The surface this antibody Fv covers on its target, a bacterial PepSY domain-containing protein, takes in a helical stretch, neighbouring loops and the strand near the C-terminus. It mixes hydrophobic side chains with charged groups and exposed backbone.

Target: MTTNNLAVSRRRPGITCDEALRTARQDAEAVYGDLLPAYRITLVYRQDGWHVDYDLVQPLTAGGGPHYVIDGTTGQIVFKRYEQ

Starting design: VH: DVQLQESGPSLVKPSQTLSLTCSVTGDSIKSYNWSWIRKFPGNRLEYMGFVSRNGYAIYNPSLKSRISITRDTSKNQYYLDLNSVTTEDTATYYCANDKGDYWGQGTLVTVSA VL: DIVLTQSPATLSVTPGNSVSLSCRASQSILKFLHWYQQKSHESPRLLIKYATKLDSGIPSRFSGSGSGTDFTLSINSVETEDFGMYFCQQRLIPIKTFGGGTKLEIK

A model of the two together, with the target as the first chain:
């Protein structure tokens, strides 16, 4: 049973990438607001959901943006971390 | 027009908790992020932290183990609690919206035995 | 941590003359810098947003320039109401630290 349940699930999550981005942005805007245009977004779908990572467009030794894992079925944020 | 007013004690003893209230009028506290800033003798400003529109707080690392910023949306107020104060915490404390365009008048808090 | 270094610490000027105040960041903050004025017995007042954008109601004799690590606040023809403290603030990261300030005083 190892190949068919996980491979099929990963191919098409219930929550689209656009839905995951929208959910993350609503939360990130509440905390980061005007700072968001300075960030780029990396989106990766993994076994635990959509990983949405905001990183500054310019390299820094400190500081970073919010990071999320959004459940691929429910669309809920199941992990988040705000960088300083 | 949005107005902010700090309130709380003007004198706190060392090792106690400094607790301040910012009362907001003219708009809902849910509309902005809200910060606490303090000004030390000698005119140095320190950004202490903020509470966001969704209720999450972010703190200056230099204060992280001692600071709490919370809010009560039903009272349209947000709060500063600073634990284990020393004389080095003597300052004028300001509340402000985090964009920096609305500030309270400031309240001087002296930490003294 | 992003450290903002303001210079000079004190600047003495005769009203009518022009001045420039410096703010240097320890790493690039792009244009995410605000300038504030604080007069005696008053709260800080926002002057300049995002390095160059004059806030509403601020006189046009104030201007800001710079990006990256080096920023300047300029006051053209200083008026008597301009004396006080001036602070820069970085806004690139959520903990929005201030510079040490420049005191503008009458010569």
């Amino acid at each position: 049973m190892t190949t068919n349940n996980l491979a099929v699930s990963r191919r098409r999550p219930g929550i689209t990438c656009d839905e995951a981005l929208r959910t993350a942005r609503q939360d990130a805007e509440a905390v980061y607001g005007d700072l968001l245009p300075a960030y780029r977004i990396t989106l990766v779908y993994r076994q635990d959901g959509w990983h949405v990572d905001y990183d500054l467009v310019q390299p820094l030794t400190a500081g970073g943006g919010p990071h999320y894992v959004i459940d691929g079925t429910t669309g809920q944020i199941v992990f988040k971390r705000y960088e300083q | 027009d949005v107005q902010l007013q700090e309130s709380g004690p003007s004198l706190v003893k060392p090792s106690q908790t400094l607790s301040l209230t910012c009362s907001v009028t003219g708009d809902s506290i849910k509309s902005y992020n809200w910060s606490w800033i303090r000004k030390f003798p000698g005119n140095r400003l320190e950004y202490m932290g903020f509470v966001s529109r969704n209720g999450y707080a972010i703190y200056n690392p230099s204060l992280k183990s001692r600071i709490s910023i919370t809010r009560d949306t039903s009272k349209n107020q947000y709060y500063l609690d600073l634990n284990s104060v020393t004389t080095e915490d003597t300052a004028t404390y300001y509340c402000a919206n985090d964009k920096g365009d609305y500030w309270g008048q400031g309240t001087l808090v002296t930490v003294s035995a | 941590d992003i450290v903002l270094t303001q210079s000079p610490a004190t600047l003495s000027v005769t009203p009518g003359n022009s001045v420039s105040l410096s703010c240097r960041a320890s790493q690039s903050i792009l244009k995410f810098l605000h300038w504030y004025q604080q007069k005696s017995h008053e709260s800080p007042r926002l002057l300049i947003k995002y390095a160059t954008k004059l806030d509403s109601g601020i006189p046009s004799r104030f201007s800001g320039s710079g990006s990256g690590t080096d920023f300047t606040l300029s006051i053209n023809s200083v008026e008597t109401e301009d004396f006080g403290m001036y602070f820069c603030q970085q806004r690139l990261i959520p903990i929005k630290t201030f510079g040490g300030g420049t005191k503008l005083e009458i010569k």

Every structure and binding outcome here comes from prediction rather than measurement. Numbering is sequential along each chain. Binder residues carry the label VH or VL, and unlabelled residues belong to the target. Each design is built on the best so far, called the baseline.

## Design 1: VH 33

Our model estimates that VH N33S leaves binding about the same. In CDR-H1, the asparagine hydrogen-bonds to the backbone of Val31, whereas the shorter serine only grazes Ala30. VH Ile58 gains a contact with Gln84, which may offset the loss. The starting design remains the baseline.

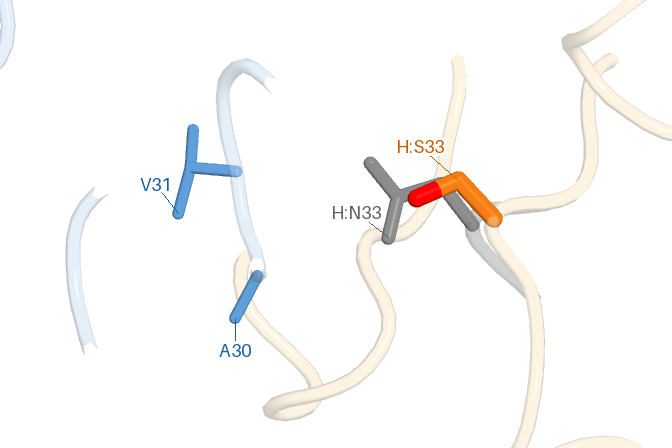
VH N33S beside Ala30 and Val31, with the old side chain gray, the new one orange and target residues blue. The close-ups each come from a single predicted structure, whose polar contacts are dashed; the text counts only contacts that most of the models share.

## Design 2: VH 33 and CDR-L3

Combining VH N33Q with VL R91L, I93V and P94K brings a large predicted loss in binding. No reliable placement on the target emerges, so the new contacts are unknown. Putting a charge where VL Pro94 rests against the target's Tyr32 could be costly, but no single mutation can be blamed. All four are dropped.

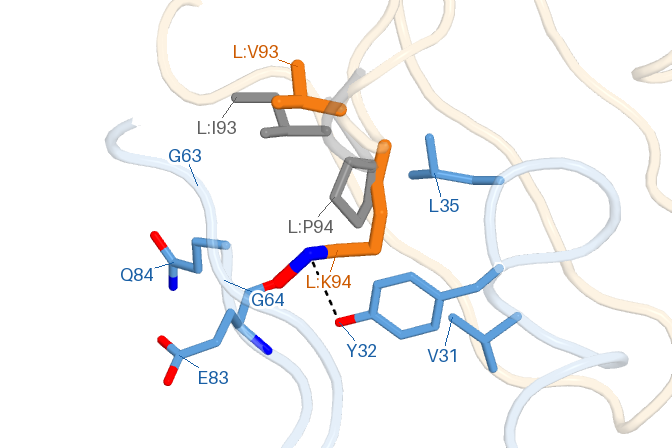
VL P94K and I93V, with target residues including Val31, Tyr32 and Leu35.

## Design 3: VH 56

The VH Y56D variant's predicted affinity rises above the baseline. The CDR-H2 tyrosine lies against Tyr82; aspartate instead hydrogen-bonds to it and forms a salt bridge with Lys80. These gains appear to outweigh the nearby negative charge of Asp27 and lost hydrogen bonds to the backbone of Glu29 and Val31. VL Gln27 also engages Ala62. This becomes the baseline.

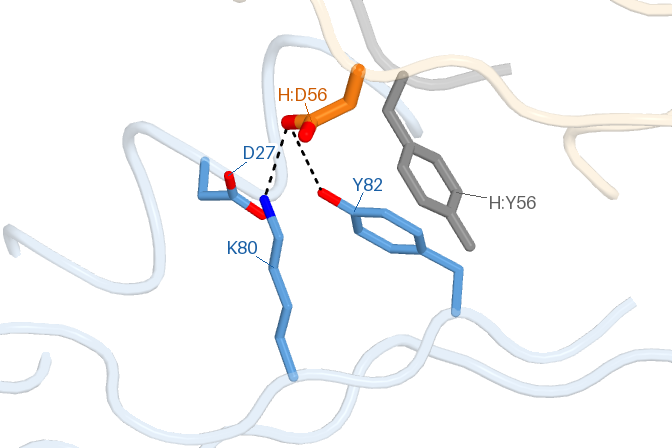
VH Y56D with the target's Asp27, Lys80 and Tyr82.

## Design 4: CDR-H2, L1 and L2

Together, VH R53L and I58Y and VL F32W and Y50R are expected to make the Fv bind far worse. The original residues all touch the helical stretch or its adjoining loop, with VL Tyr50 hydrogen-bonding to Asp34. The variant cannot be placed with confidence, so crowding by the larger rings is only a possibility. The baseline stands.

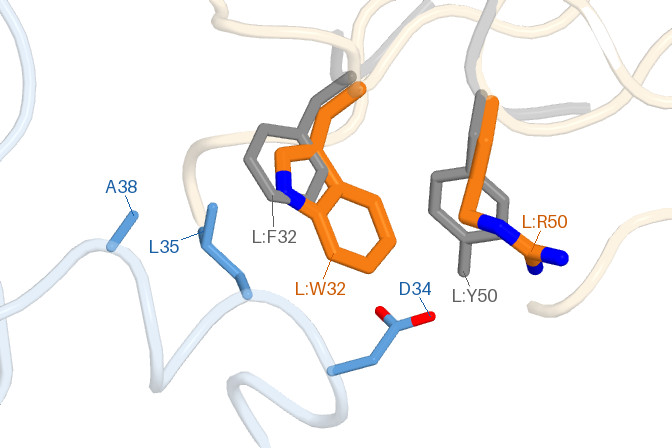
VL F32W and Y50R laid onto the baseline's pose, beside Asp34, Leu35 and Ala38.

## Design 5: CDR-L1 and VL 93

With VL Q27L, L30T, F32V and I93H, the complex is predicted to form less readily. VL 27 loses its hydrogen bond to the Ala62 backbone, VL 30 lets go of Gln58, and VL 32 keeps Leu35 but no longer reaches Ala38. The histidine bonds to the Glu83 backbone and meets Gln84, apparently too little to repay the thinner CDR-L1 contact. None is kept.

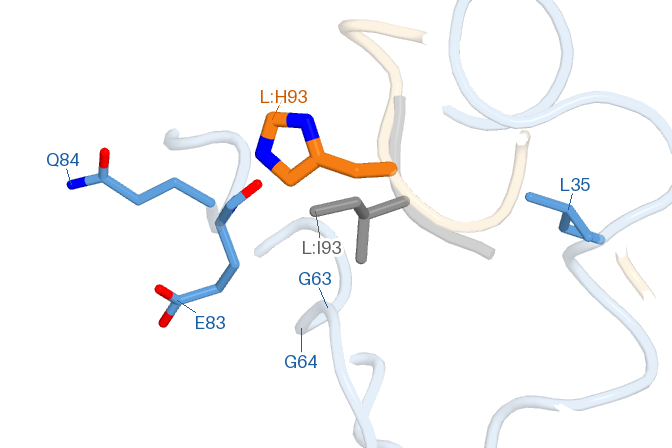
VL I93H with target residues including Gly63, Glu83 and Gln84.

## Design 6: VL 91 and 94

Our model estimates that VL R91K with P94L boosts binding. At VL 91, either side chain only brushes Leu35. At VL 94, leucine keeps proline's contacts with Val31 and Tyr32, reaches Tyr82 and Glu83, and bonds to Glu83 through its own backbone. VH Asn54 also gains a hydrogen bond to Asp27.

Leucine offers longer reach and the backbone NH that proline lacks, a plausible explanation, although neither mutation is tested alone. Both are carried forward.

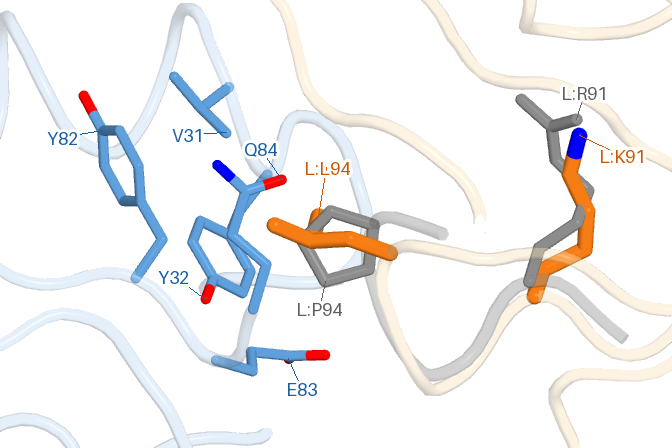
VL P94L and R91K with Val31, Tyr32 and Tyr82 through Gln84 of the target.

## Design 7: VH 33 and VL 32, 55 and 93

For VH N33S plus VL F32Y, D55Q and I93Q, the computed consequence is a gain in binding. VH 33 still bonds to the Ala30 backbone, VL 32 still covers Leu35 and Ala38, and VL 55 makes no lasting contact either way.

VL 93 shifts from Gly63 to Ala62 and Gln84, while VL Ile2, VL Leu30 and VL Leu92 settle against Ala62, Leu60 and Gly63, respectively. A closer fit along this target loop may explain the gain. All four mutations enter the baseline.

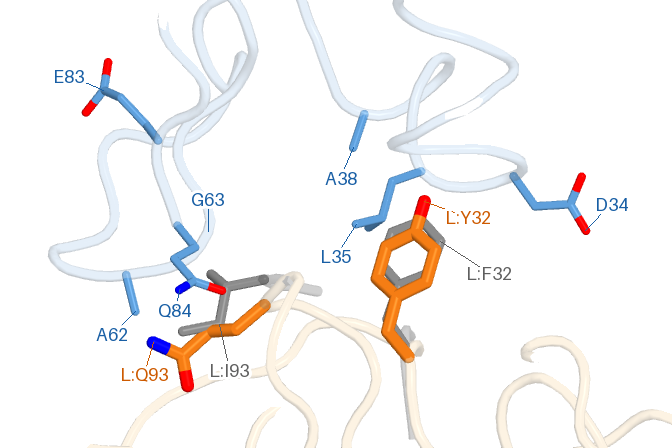
VL F32Y and I93Q with target residues including Leu35, Ala38, Ala62 and Gln84.

## Design 8: VL 28 and 94

With VL S28T and L94Y, modelled affinity sinks far below the baseline. VL 28 is marginal before and after. The tyrosine retains leucine's contacts and adds Tyr82, yet hydrogen bonds from VH Asn54 to Asp27 and VL Gln27 to Thr61 disappear. The bulky ring may disturb the wider fit, though this pair cannot establish that. Both are discarded.

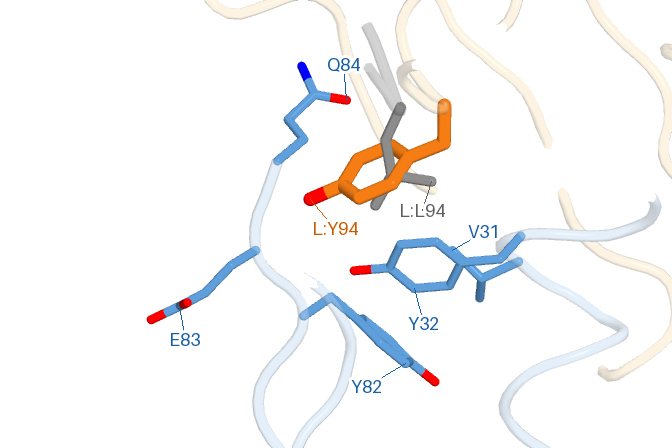
VL L94Y with target residues including Val31, Tyr32 and Tyr82.

## Design 9: VH 33 and VL 32, 92 and 95

VH S33F with VL Y32R, L92V and I95Q makes the Fv a weaker binder in the prediction. Each new residue finds a partner: phenylalanine covers Ala30, Val31 and Gly33, arginine bonds to the Asp34 backbone, valine meets Leu60, and glutamine bonds to Gln84. However, VH 33 gives up its hydrogen bond and VL Tyr50 loses Asp34. The new contacts seem a poor exchange, and the baseline is unchanged.

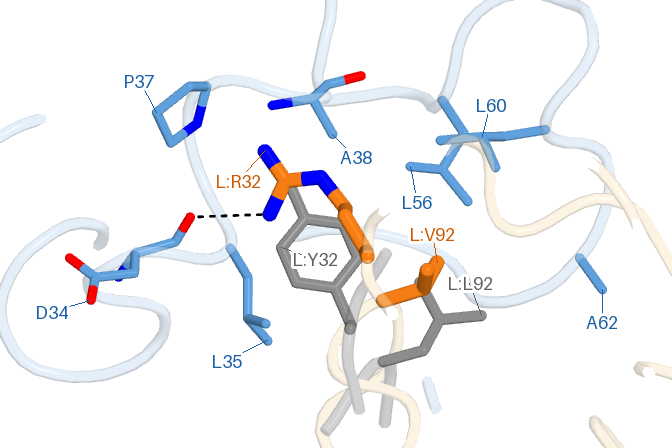
VL Y32R and L92V with target residues including Asp34, Ala38 and Leu60.

## Design 10: VL 93

Upon VL Q93I, the modelled complex forms less readily. Glutamine sits against Ala62 and Gln84, while the restored isoleucine only skims Leu35, Ala62 and Gly63. Other VL contacts with Leu60, Thr61 and Ala62 also vanish. This reversal isolates one mutation from Design 7 and suggests that a polar, flexible side chain suits this backbone-rich patch. Glutamine stays.

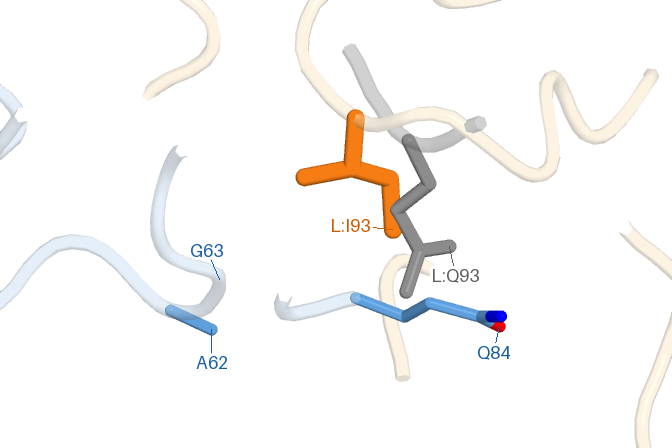
VL Q93I beside the target's Ala62, Gly63 and Gln84.

## Design 11: VH 56 and VL 93

Our model estimates that VH D56N with VL Q93N makes little difference to binding. VH Asn56 hydrogen-bonds to Asp27, Lys80 and Tyr82, so losing the salt bridge may be balanced by relief from repulsion. VL Asn93 bonds to the Gly63 backbone and keeps Gln84, although its neighbours lose some contact there. The two effects could also cancel. Neither mutation is adopted.

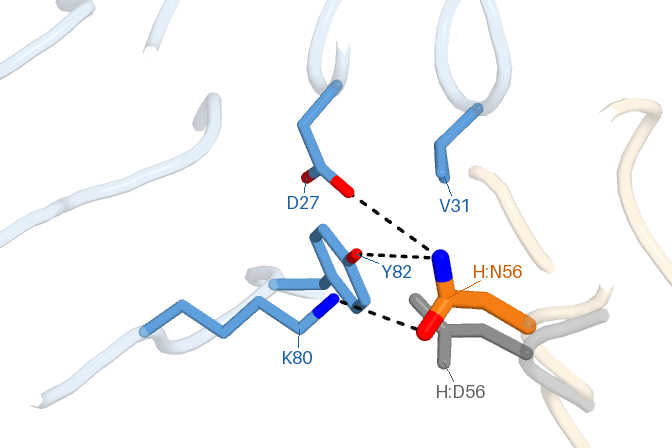
VH D56N with the target's Asp27, Val31, Lys80 and Tyr82.

## Design 12: VL 30

The predicted consequence of VL L30E is a loss in binding. Leucine touches both Gln58 and Leu60, while glutamate keeps only Gln58, probably because a carboxylate is a poor partner for hydrophobic Leu60. CDR-L3 also sheds contacts with Ala62 and Gln84. A new salt bridge between VH Lys99 and Asp34 apparently fails to compensate, and leucine is retained.

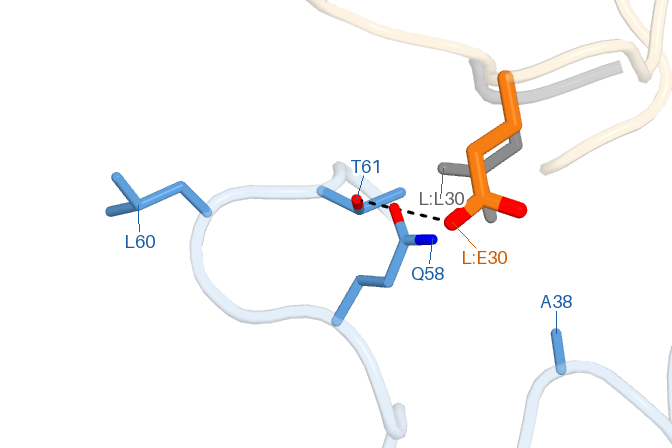
VL L30E with the target's Ala38, Gln58, Leu60 and Thr61.

## Design 13: VH 52

The VH S52A variant's computed affinity climbs above the baseline. Both residues contact Val31, but removing the hydroxyl may let CDR-H2 sit more comfortably against that nonpolar side chain. VH Arg53 gains a backbone-to-backbone hydrogen bond with Ala30 and VH Asn54 bonds to Tyr82, although VL Gln27 releases Thr61. Alanine joins the baseline.

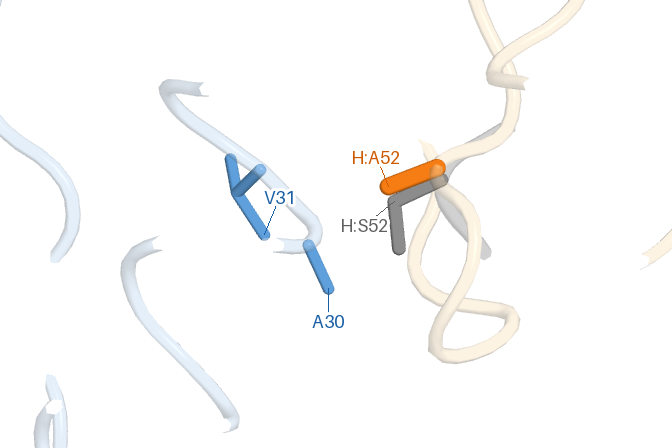
VH S52A beside the target's Ala30 and Val31.

## Design 14: VL 50

VL Y50K is expected to leave the Fv binding much as before. The CDR-L2 tyrosine lies against Asp34 and hydrogen-bonds to it, whereas lysine hardly reaches it despite the complementary charge. The contacts do not explain why this costs so little. Tyrosine is kept.

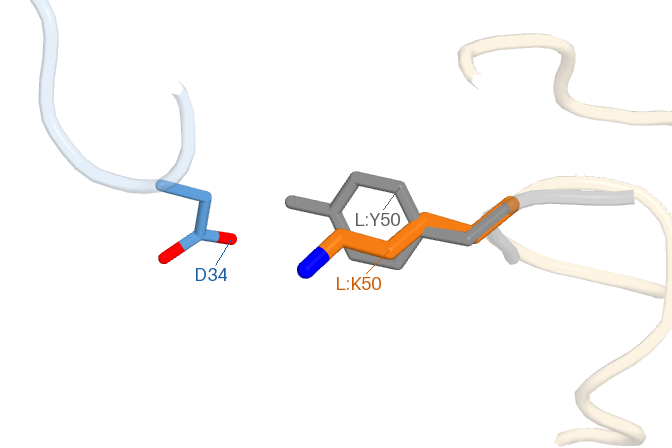
VL Y50K beside the target's Asp34.

## Design 15: VL 94

Upon VL L94F, the complex is predicted to form far less readily. Phenylalanine keeps Val31, Tyr32 and Gln84 and adds Tyr82, but the backbones of VL 94 and VL Ile95 both lose their hydrogen bonds to Gln84. VL Leu92 and VL Gln93 lose contacts too. Read alongside Design 8, this suggests that an aromatic ring here fits at its neighbours' expense. Leucine remains.

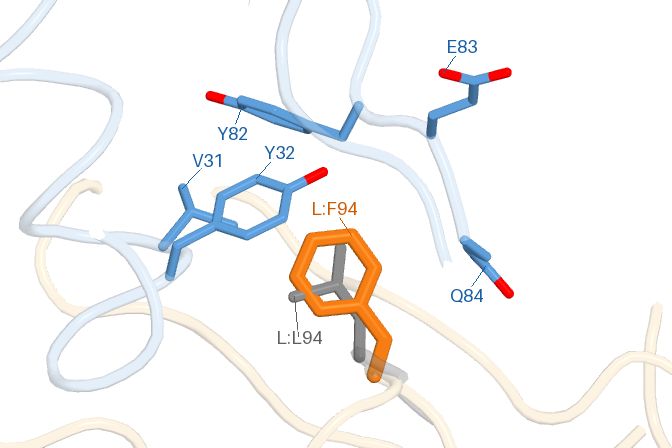
VL L94F with target residues including Val31, Tyr32, Tyr82 and Gln84.

## The resulting Fv

Design 13 is the best overall, with predicted binding far better than the start. It carries VH N33S, S52A and Y56D, and VL F32Y, D55Q, R91K, I93Q and P94L.

Final design: VH: DVQLQESGPSLVKPSQTLSLTCSVTGDSIKSYSWSWIRKFPGNRLEYMGFVARNGDAIYNPSLKSRISITRDTSKNQYYLDLNSVTTEDTATYYCANDKGDYWGQGTLVTVSA VL: DIVLTQSPATLSVTPGNSVSLSCRASQSILKYLHWYQQKSHESPRLLIKYATKLQSGIPSRFSGSGSGTDFTLSINSVETEDFGMYFCQQKLQLIKTFGGGTKLEIK

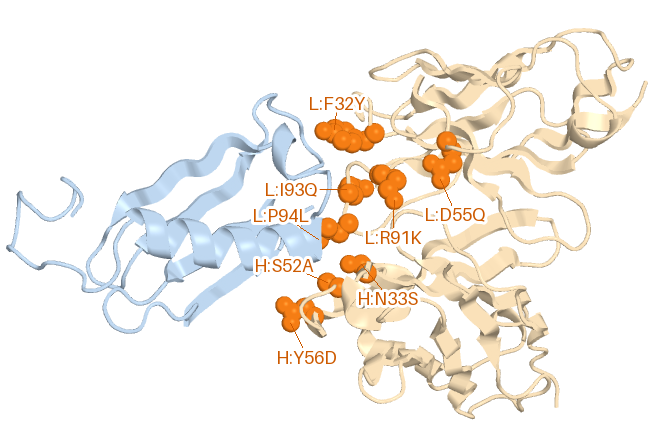
The final complex, with the target pale blue, the binder pale orange and side chains that differ from the start as orange spheres.

## What this target wants

The predictions favor an interface carried by CDR-H2 and CDR-L3. In CDR-H2, they prefer small, nonpolar alanine at VH 52 against Val31, and a short polar residue at VH 56 facing Lys80 and Tyr82: aspartate, or possibly asparagine. In CDR-L3, they favor leucine at VL 94 against Val31 and Tyr32, an amide side chain at VL 93, and backbone hydrogen bonds to Gln84.

Supporting contacts come from hydrophobic VL Leu30 against Leu60 and an aromatic VL 32 over Leu35 and Ala38, though the latter is never varied alone. The predictions argue against aromatic rings at VL 94, isoleucine at VL 93 and glutamate at VL 30, and more broadly against gaining a local contact at the cost of the surrounding fit.